The target was dephospho-CoA kinase from Desulfurobacteriaceae: MLVGITGNIGSGKSTVSNILKSLGYPVFNADIIGKKVLLKGRRGYKAVVKEFGTEILKEDGEIDTKKLASMVFSDKKSLDKLTSITHPLILEEISFIKRIYTDSIVFVEAAVLFEYGWQELFDFVVLVFAYKGQRFLRASRRFDLKEVIRRESFQLPYGKKLEYSDFLICNTENVLHLKEQVLNLVHYLEELET

The starting design was a helical minibinder of 88 residues: SEEDEKEEEKFEKLFEILKEKLAKKGGRVNEQDIFPLLKVLMRAMAAGKEIGSLEDSKDEDARKLAKLEFTEEEREEVRELAESLARQ

Folding the sequences together gives this model.
């Protein structure tokens, strides 16, 4: 069973993922997969370097993913070019994970699962919710306000995600309430597998 | 977008209204119980149904929603929020 974990910036997807890992579940991250397909010698490397030029390379020849992110920051055309190369490769990797874990539960954390229409690949979608004020406060620990606003601008509002989500986790209170909800999730999923 | 921000505000308002109604029943409110009620409410409002008409539903969550006691003001606000969200 391939389970997607999604939610808007600052919702606590990574905290949910960490709890799942501590319970012994395999959890993959779509952003990490995206970086791996861009490693030197991988299929995304040549195409991205051809599209964006060698100025995106570090001294060791690997793609500087921070510099690449900065280049596509405010340019939708550049972002569309990048995603047209990387997303097919990311989806291939997730499809491979799905085939490996046919008889067990595996999670993939994917912040843009709905925005790019990836929900059909997953057997089950978990939506992690928190109020916008909470999400922005939490996200400001990692990003300045301009970057938080930019990242949220690429995400659909929660109301549009509700219909296509199978389970809600609410990160609106404390960590004990969050852990309880993650335990309820895995109990529910284990019963579905039977 | 500005329209996306308004839509998220409506979602948060609706979530809070349902949370408060469940809390008034007494005992501990599990926020995960709100999600099935939200889904049923949005489907019912999209179909032009009234909350009271759900008491005869085969769906257990629809019956739970119908048992919540809304004031007339709350019922109108819930209807407007849910209908607006369902049209997306």
């Amino acid at each position: 069973m391939l389970v997607g974990i999604t939610g808007n910036i600052g919702s606590g997807k990574s905290t949910v993922s960490n709890i799942l890992k501590s319970l012994g579940y395999p959890v993959f991250n779509a952003d990490i997969i995206g970086k791996k397909v861009l490693l030197k010698g991988r299929r995304g490397y040549k195409a991205v370097v051809k599209e964006f030029g060698t100025e995106i390379l570090k001294e060791d020849g690997e793609i500087d993913t921070k510099k690449l992110a900065s280049m596509v920051f405010s340019d939708k055309k550049s972002l569309d070019k990048l995603t047209s190369i990387t997303h097919p490769l990311i989806l291939e990797e997730i499809s491979f994970i799905k085939r490996i874990y046919t008889d067990s539960i595996v999670f993939v954390e994917a912040a843009v699962l709905f925005e790019y229409g990836w929900q059909e690949l997953f057997d089950f979608v978990v939506l992690v919710f928190a109020y916008k004020g909470q999400r922005f406060l939490r996200a400001s620990r990692r990003f300045d306000l301009k970057e938080v606003i930019r990242r949220e601008s690429f995400q659909l509002p929660y109301g549009k995600k509700l219909e296509y989500s199978d389970f809600l986790i609410c990160n609106t209170e404390n960590v004990l309430h969050l852990k309880e909800q993650v335990l309820n999730l895995v109990h529910y999923l284990e019963e579905l597998e039977t | 977008s500005e329209e996306d921000e308004k839509e998220e505000e409506k979602f948060e308002k609706l979530f809070e209204i349902l949370k408060e109604k469940l809390a008034k029943k007494g005992g501990r409110v599990n926020e995960q119980d709100i999600f099935p009620l939200l889904k049923v409410l949005m489907r019912a409002m999209a179909a032009g149904k009234e909350i009271g008409s759900l008491e005869d539903s085969k769906d257990e969550d629809a019956r739970k929603l119908a048992k919540l006691e809304f004031t007339e003001e709350e019922r109108e606000e819930v209807r407007e929020l849910a209908e607006s969200l369902a049209r997306q």

The site on the target combined hydrophobic side chains (Phe129, Tyr131, Tyr158, Leu162, Phe167, Leu168, Cys170) with charged ones (Lys132, Arg135, Lys160, Glu163, Glu173). The binder met it with its first two helices. Below, residues numbered above 88 belong to the target, and all others to the binder.

All structures and effects on binding described here came from a prediction model, and none was measured at the bench. Each mutant was made from, and compared with, the reference, meaning the best design up to that point.

## Mutant 1: F35I

Phe35, in the binder's second helix, lay against the target's Leu162, Ser165, Phe167 and Leu168. With isoleucine there, the binder was predicted to bind more weakly, and the substitution was dropped. Ile35 reached only the leucines, suggesting that a shorter, branched side chain could not cover the same surface as the ring.

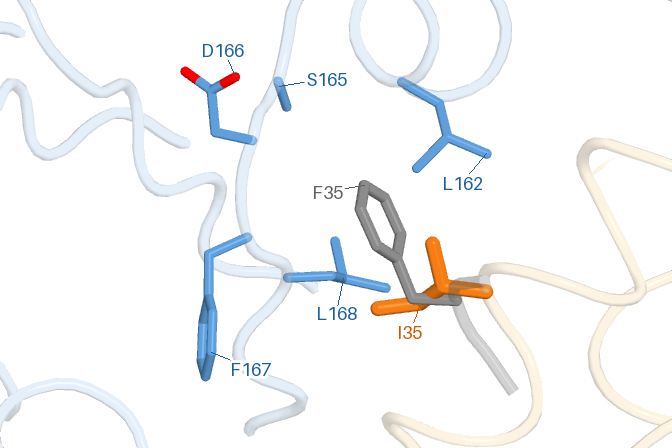
F35I near the target's Leu162, Ser165, Phe167 and Leu168, with the old side chain gray, the new one orange and target residues blue. These views use one predicted model apiece and draw its polar contacts as dashes; only those that persist from model to model count as bonds in the text.

## Mutant 2: E8Q/E31P

Glu8, in the first helix, formed a salt bridge with the target's Arg135 but sat near Glu152. Glu31, in the second, touched Cys170 and hydrogen-bonded to Thr172, close to Glu173. The modelled interface improved, and this mutant became the reference. Gln8 rested against Tyr158 and hydrogen-bonded to its backbone, while Pro31 contacted Cys170 and Gln181. Each substitution removed a negative charge from beside a target glutamate, so relief of repulsion was plausible, though their shares could not be separated.

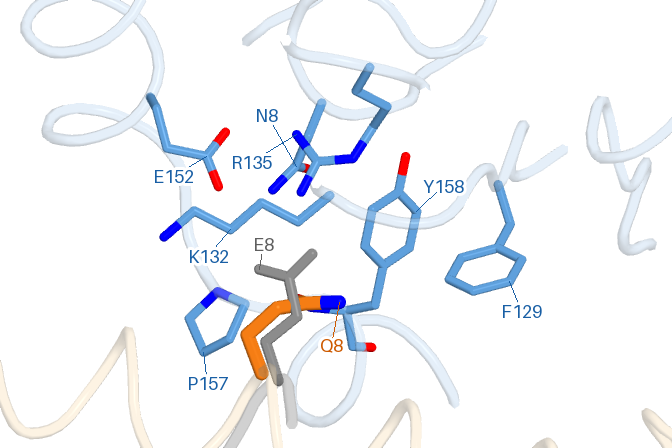
E8Q with the target's Arg135, Glu152 and Tyr158.

## Mutant 3: F15I

Phe15, in the first helix, sat against the target's Phe129, Tyr131 and Cys170. The predicted effect was strongly negative, so the reference stood. Ile15 kept only Phe129, and the binder's Arg43 lost a salt bridge to Glu163. A broad ring was probably needed to span this partly aromatic patch.

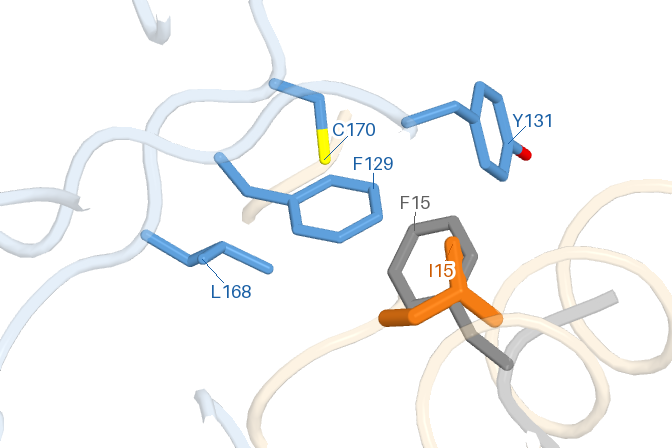
F15I with the target's Phe129, Tyr131, Leu168 and Cys170.

## Mutant 4: D4E/E7M

Asp4 and Glu7, early in the first helix, both touched the target's Pro157. The mutant came out behind in the prediction and was set aside. Both new residues still met Pro157, and Met7 also reached Lys160. The contacts offered no clear explanation.

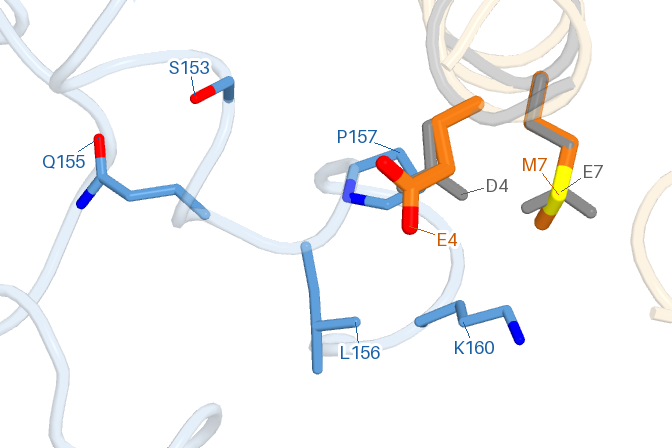
D4E/E7M with the target's Pro157 and Lys160.

## Mutant 5: F35V/R43A

Phe35 covered the target surface from Leu162 to Leu168, and Arg43, further along the second helix, paired with Glu163. Together the substitutions were expected to hurt, and neither was kept. Val35 touched only Leu162 and Leu168, and Ala43 made no lasting contact. Either the reduced packing or the missing salt bridge could have been responsible.

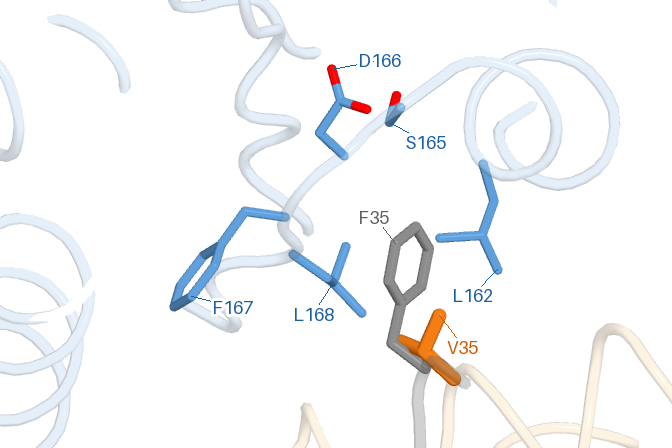
F35V with the target's Leu162, Ser165, Phe167 and Leu168.

## Mutant 6: D4N/F11L

Asp4 touched the target's Pro157, while Phe11, in the first helix, nestled among Phe129, Tyr158, Gly159 and Leu162. The modelled interface deteriorated sharply, leaving the reference in place. Asn4 only grazed the target, and Leu11 lost Phe129 and Gly159. The binder's Gln8 also let go of Tyr158, and Glu12 of Phe129. Removing the ring may have loosened this stretch of helix, although this mutant alone could not assign the loss.

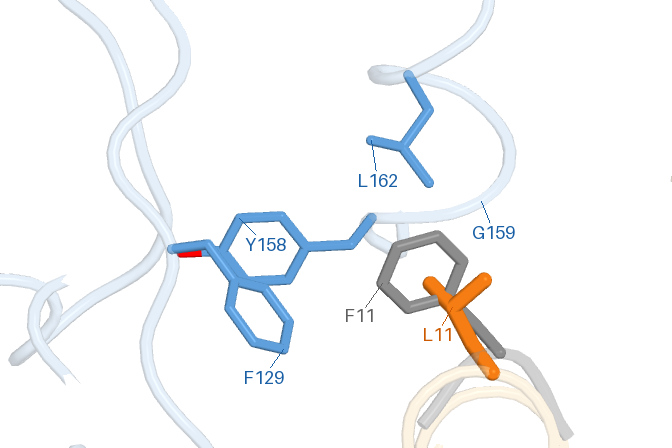
F11L with the target's Phe129, Tyr158, Gly159 and Leu162.

## Mutant 7: I34L/D61S/E72P

Ile34, Asp61 and Glu72 lay in the second, fourth and fifth helices, none in steady contact with the target. This mutant was predicted to bind more tightly, and all three substitutions were carried forward. The new residues also stayed off the target, though the binder's Pro31 gained a contact with Leu168. An indirect effect on helix packing was possible, but the cause remained unclear.

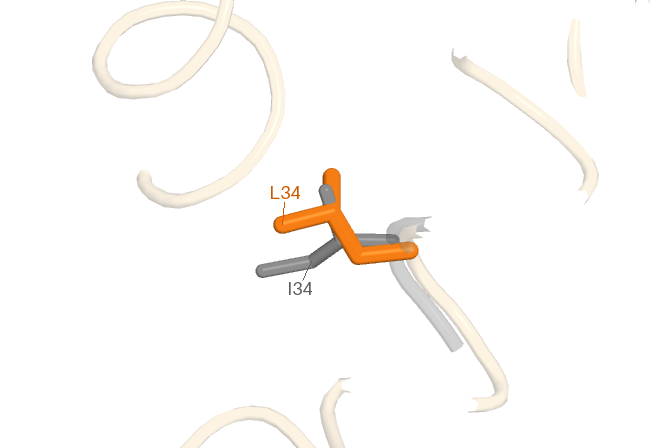
I34L, with no target residue near enough to be drawn.

## Mutant 8: R28Y/F35V

Arg28, in a binder loop, touched the target's His177, and Phe35 now contacted Leu162 and the stretch from Ser165 to Leu168. The predicted effect was negative, and the pair was discarded. Tyr28 preserved the His177 contact, whereas Val35 again held only the leucines. That resemblance to F35I made position 35 the likelier cause.

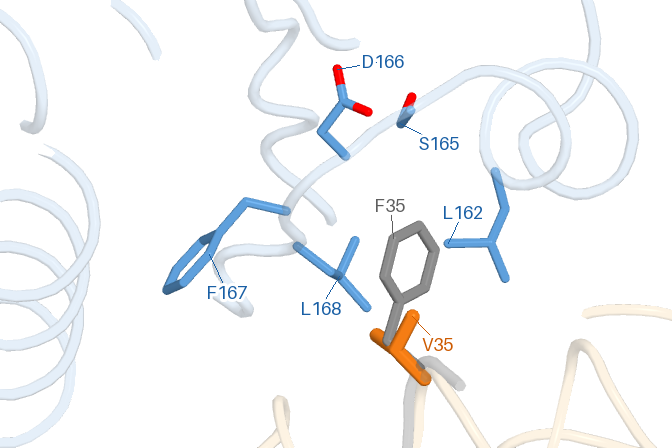
F35V with the target's Leu162 and Ser165 through Leu168.

## Mutant 9: D4N

Asp4 rested on the target's Pro157. Replacing it with asparagine left predicted binding essentially unchanged, and the reference was retained. Asn4 made the same contact, so the charge seemed dispensable. This also pointed to F11L as the main source of the loss in mutant 6.

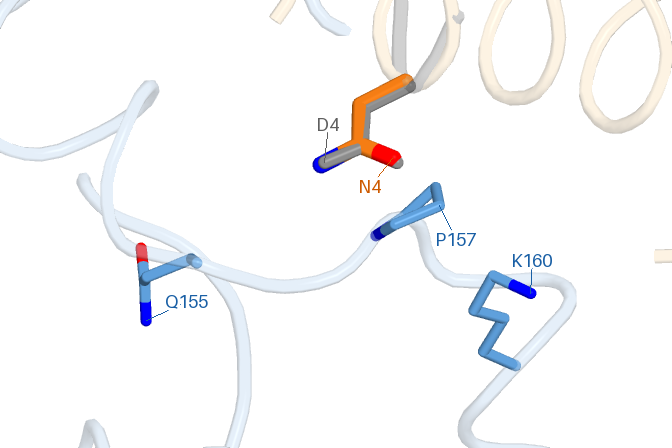
D4N with the target's Gln155, Pro157 and Lys160.

## Mutant 10: Q32T

Gln32, in the second helix, lay against the target's Phe167 and hydrogen-bonded to the backbone of Leu168. Threonine came out behind in the prediction and was not adopted. It only brushed Phe167, the hydrogen bond vanished, and the binder's Pro31 lost Leu168. Threonine was probably too short to reach the backbone of that strand.

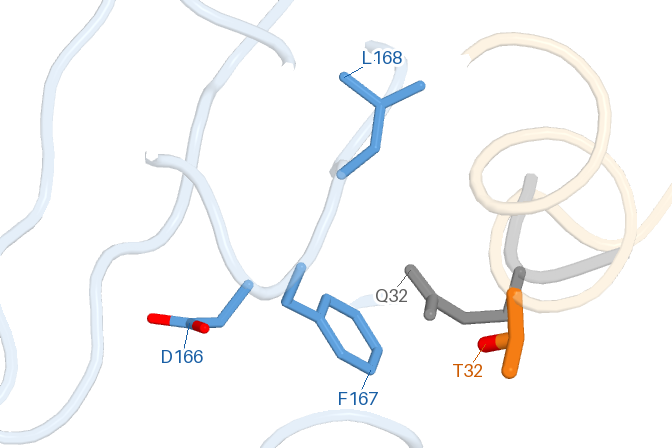
Q32T with the target's Asp166, Phe167 and Leu168.

## Mutant 11: S1M/F15Y/K39E

Ser1, at the binder's tip, skimmed the target's Ser153, and Phe15 contacted Phe129, Tyr131 and Cys170. Lys39, in the second helix, touched Leu162 and Glu163 and hydrogen-bonded to the Ser165 backbone. The mutant was predicted to bind far more weakly and was abandoned. The model could not place it reliably, so no new contacts could be read. A hydroxyl in a hydrophobic patch and a negative charge beside Glu163 were both plausible liabilities, but neither was tested alone.

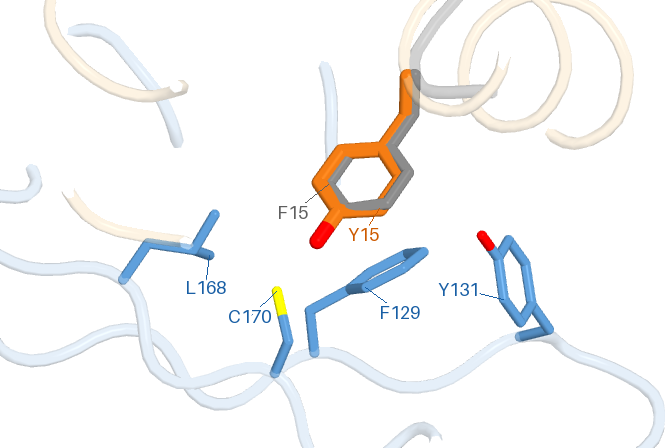
F15Y, overlaid on the reference's pose, with the target's Phe129, Tyr131, Leu168 and Cys170.

## Mutant 12: F11D

Phe11 occupied the space among the target's Phe129, Tyr158, Gly159 and Leu162. Aspartate was expected to hurt severely, and phenylalanine stayed. No trustworthy binding arrangement emerged. The substitution presumably both removed the ring's packing and put a charge in hydrophobic surroundings.

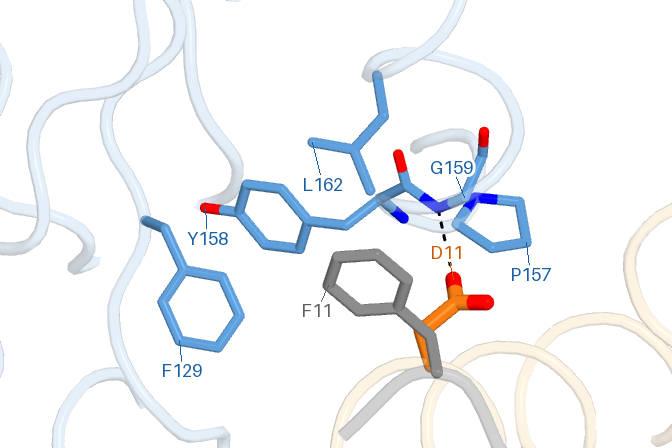
F11D with the target's Phe129, Tyr158, Gly159 and Leu162.

## Mutant 13: F11Y/E16D

Phe11 sat in that same pocket, and Glu16, also in the first helix, touched and hydrogen-bonded to the target's Tyr131. The mutant fell far behind in the prediction, so the reference held. Asp16 kept both interactions, but Tyr11 contacted only Gly159. This suggested that the pocket accommodated an added hydroxyl poorly, though a contribution from E16D could not be excluded.

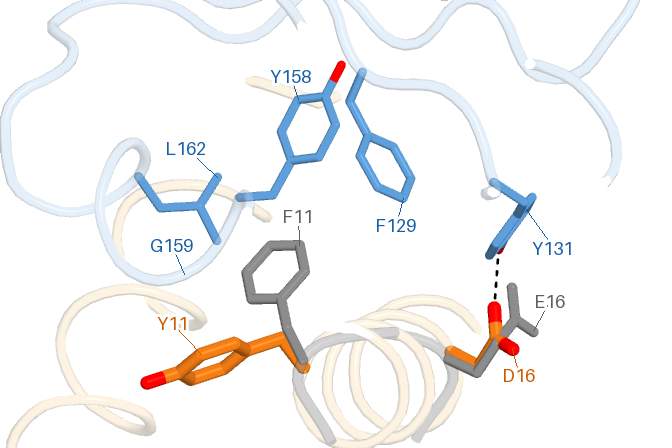
F11Y/E16D with the target's Phe129, Tyr131, Tyr158, Gly159 and Leu162.

## Mutant 14: P36H

Pro36 lay within the second helix and had no stable contact with the target. Histidine was expected to help, and this mutant became the reference. His36 made no stable contact either. The binder's Lys19 gained a salt bridge to Glu173, while Arg28 lost His177 and Pro31 lost Leu168 and Cys170. These mixed changes did not explain the gain. Removing a proline may have let the helix bearing Phe35 and Lys39 adopt a more regular shape.

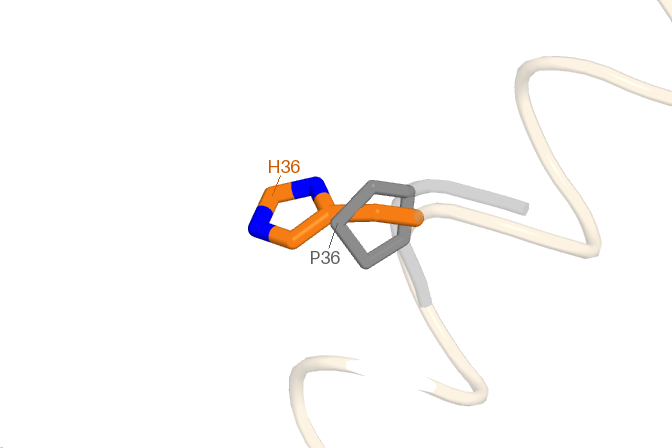
P36H, with no target residue within drawing range.

## Mutant 15: E7Q/L38F/R43E

Glu7 touched the target's Pro157 and formed a salt bridge with Lys160. In the second helix, Leu38 grazed Leu162 and Arg43 paired with Glu163. The modelled interface deteriorated, and none of the substitutions was kept. Phe38 settled against Leu162 and Gln7 still met Pro157, but both salt bridges disappeared. Their loss may have outweighed the added packing.

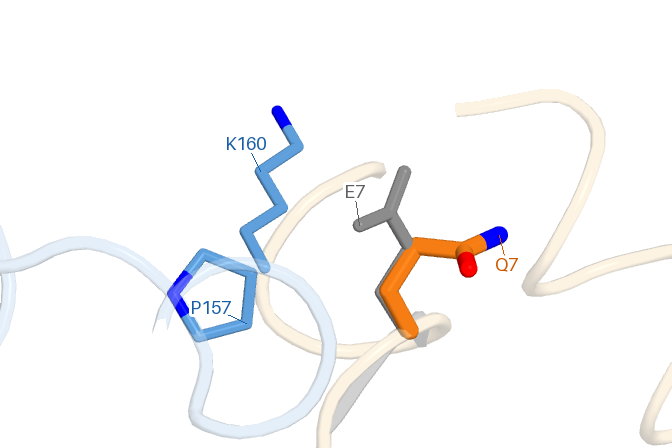
E7Q with the target's Pro157 and Lys160.

## Mutant 16: Q8W/K19M/F35V

Gln8 hydrogen-bonded to the backbone of the target's Tyr158, Lys19 paired with Glu173, and Phe35 covered Leu162 and Ser165 through Leu168. The predicted effect was heavily negative, and the reference was unchanged. The model found no convincing placement for this mutant. Crowding by tryptophan, removal of the lysine's charge and the smaller valine could each have contributed.

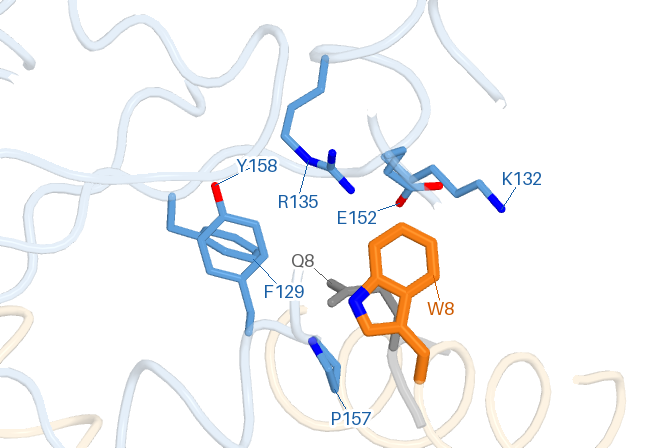
Q8W with the target's Phe129, Arg135, Glu152 and Tyr158.

## Mutant 17: D4N/D56E/K67R

Asp4 touched the target's Pro157, while Asp56 and Lys67, in the third and fourth helices, had no persistent target contacts. The mutant came out about level in the prediction and was not carried forward. Asn4 retained Pro157, and Glu56 and Arg67 stayed off the target, as might be expected of mild changes at or beyond the rim of the site.

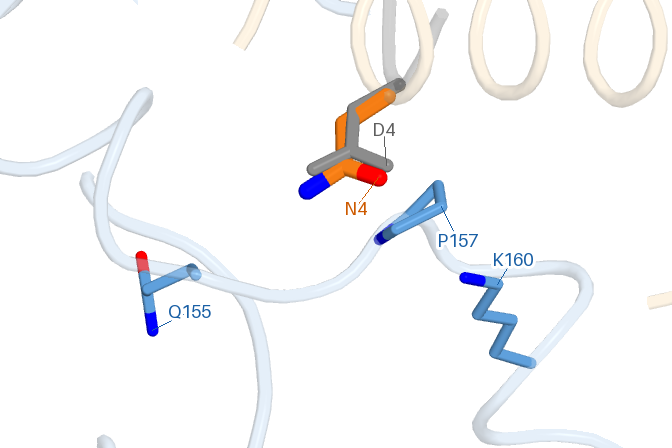
D4N with the target's Gln155, Pro157 and Lys160.

## Mutant 18: Q32H/F35V

Gln32 touched the target's Phe167 and hydrogen-bonded to the Leu168 backbone, a helical turn away from Phe35 and its broad contact. The mutant was predicted to bind much more weakly and was rejected. His32 touched Phe167 and Tyr188 without the hydrogen bond, Val35 kept only Leu162, and the binder's Arg43 lost Glu163. Altering both neighbours probably loosened the second helix's hold.

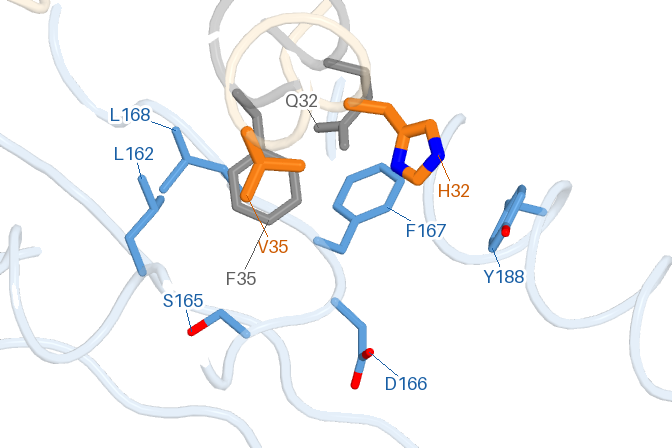
Q32H/F35V with the target's Leu162, Phe167, Leu168 and Tyr188.

## The final design

The best design was mutant 14, carrying E8Q/E31P/I34L/P36H/D61S/E72P. It came out far ahead of the starting design in the prediction, with a confidently modelled interface.

Its sequence was: SEEDEKEQEKFEKLFEILKEKLAKKGGRVNPQDLFHLLKVLMRAMAAGKEIGSLEDSKDESARKLAKLEFTPEEREEVRELAESLARQ

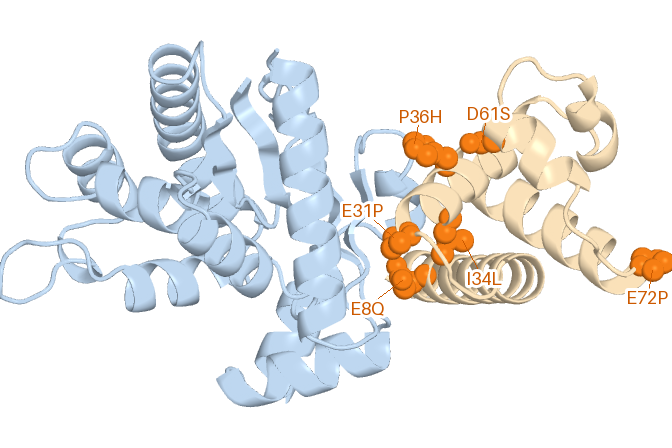
The final complex, with the target pale blue, the binder pale orange and side chains that differ from the start shown as orange spheres.

## What the target wants

The predictions favored three binder phenylalanines: Phe11 among the target's Phe129, Tyr158, Gly159 and Leu162; Phe15 against Phe129, Tyr131 and Cys170; and Phe35 across Leu162 and Ser165 through Leu168. Every mutant that put a smaller side chain at one of these positions fell behind, as did those with tyrosine at 11 or 15, although tyrosine never came alone.

Around this core, the predictions favored glutamine at 32, long enough to hydrogen-bond to the Leu168 backbone, and the uncharged pair Gln8 and Pro31 in place of glutamates near target acids. They also leaned toward keeping Glu7 by Lys160, Lys19 by Glu173, and Lys39 and Arg43 by Glu163, though these were only changed in combination. Position 4 accepted aspartate or asparagine. Without any steady target contact, histidine was preferred to proline at 36, and Leu34, Ser61 and Pro72 were favored as a group.

The modelled results argued against shrinking the phenylalanines or making them polar, shortening Gln32, and placing negative charges beside the target's glutamates.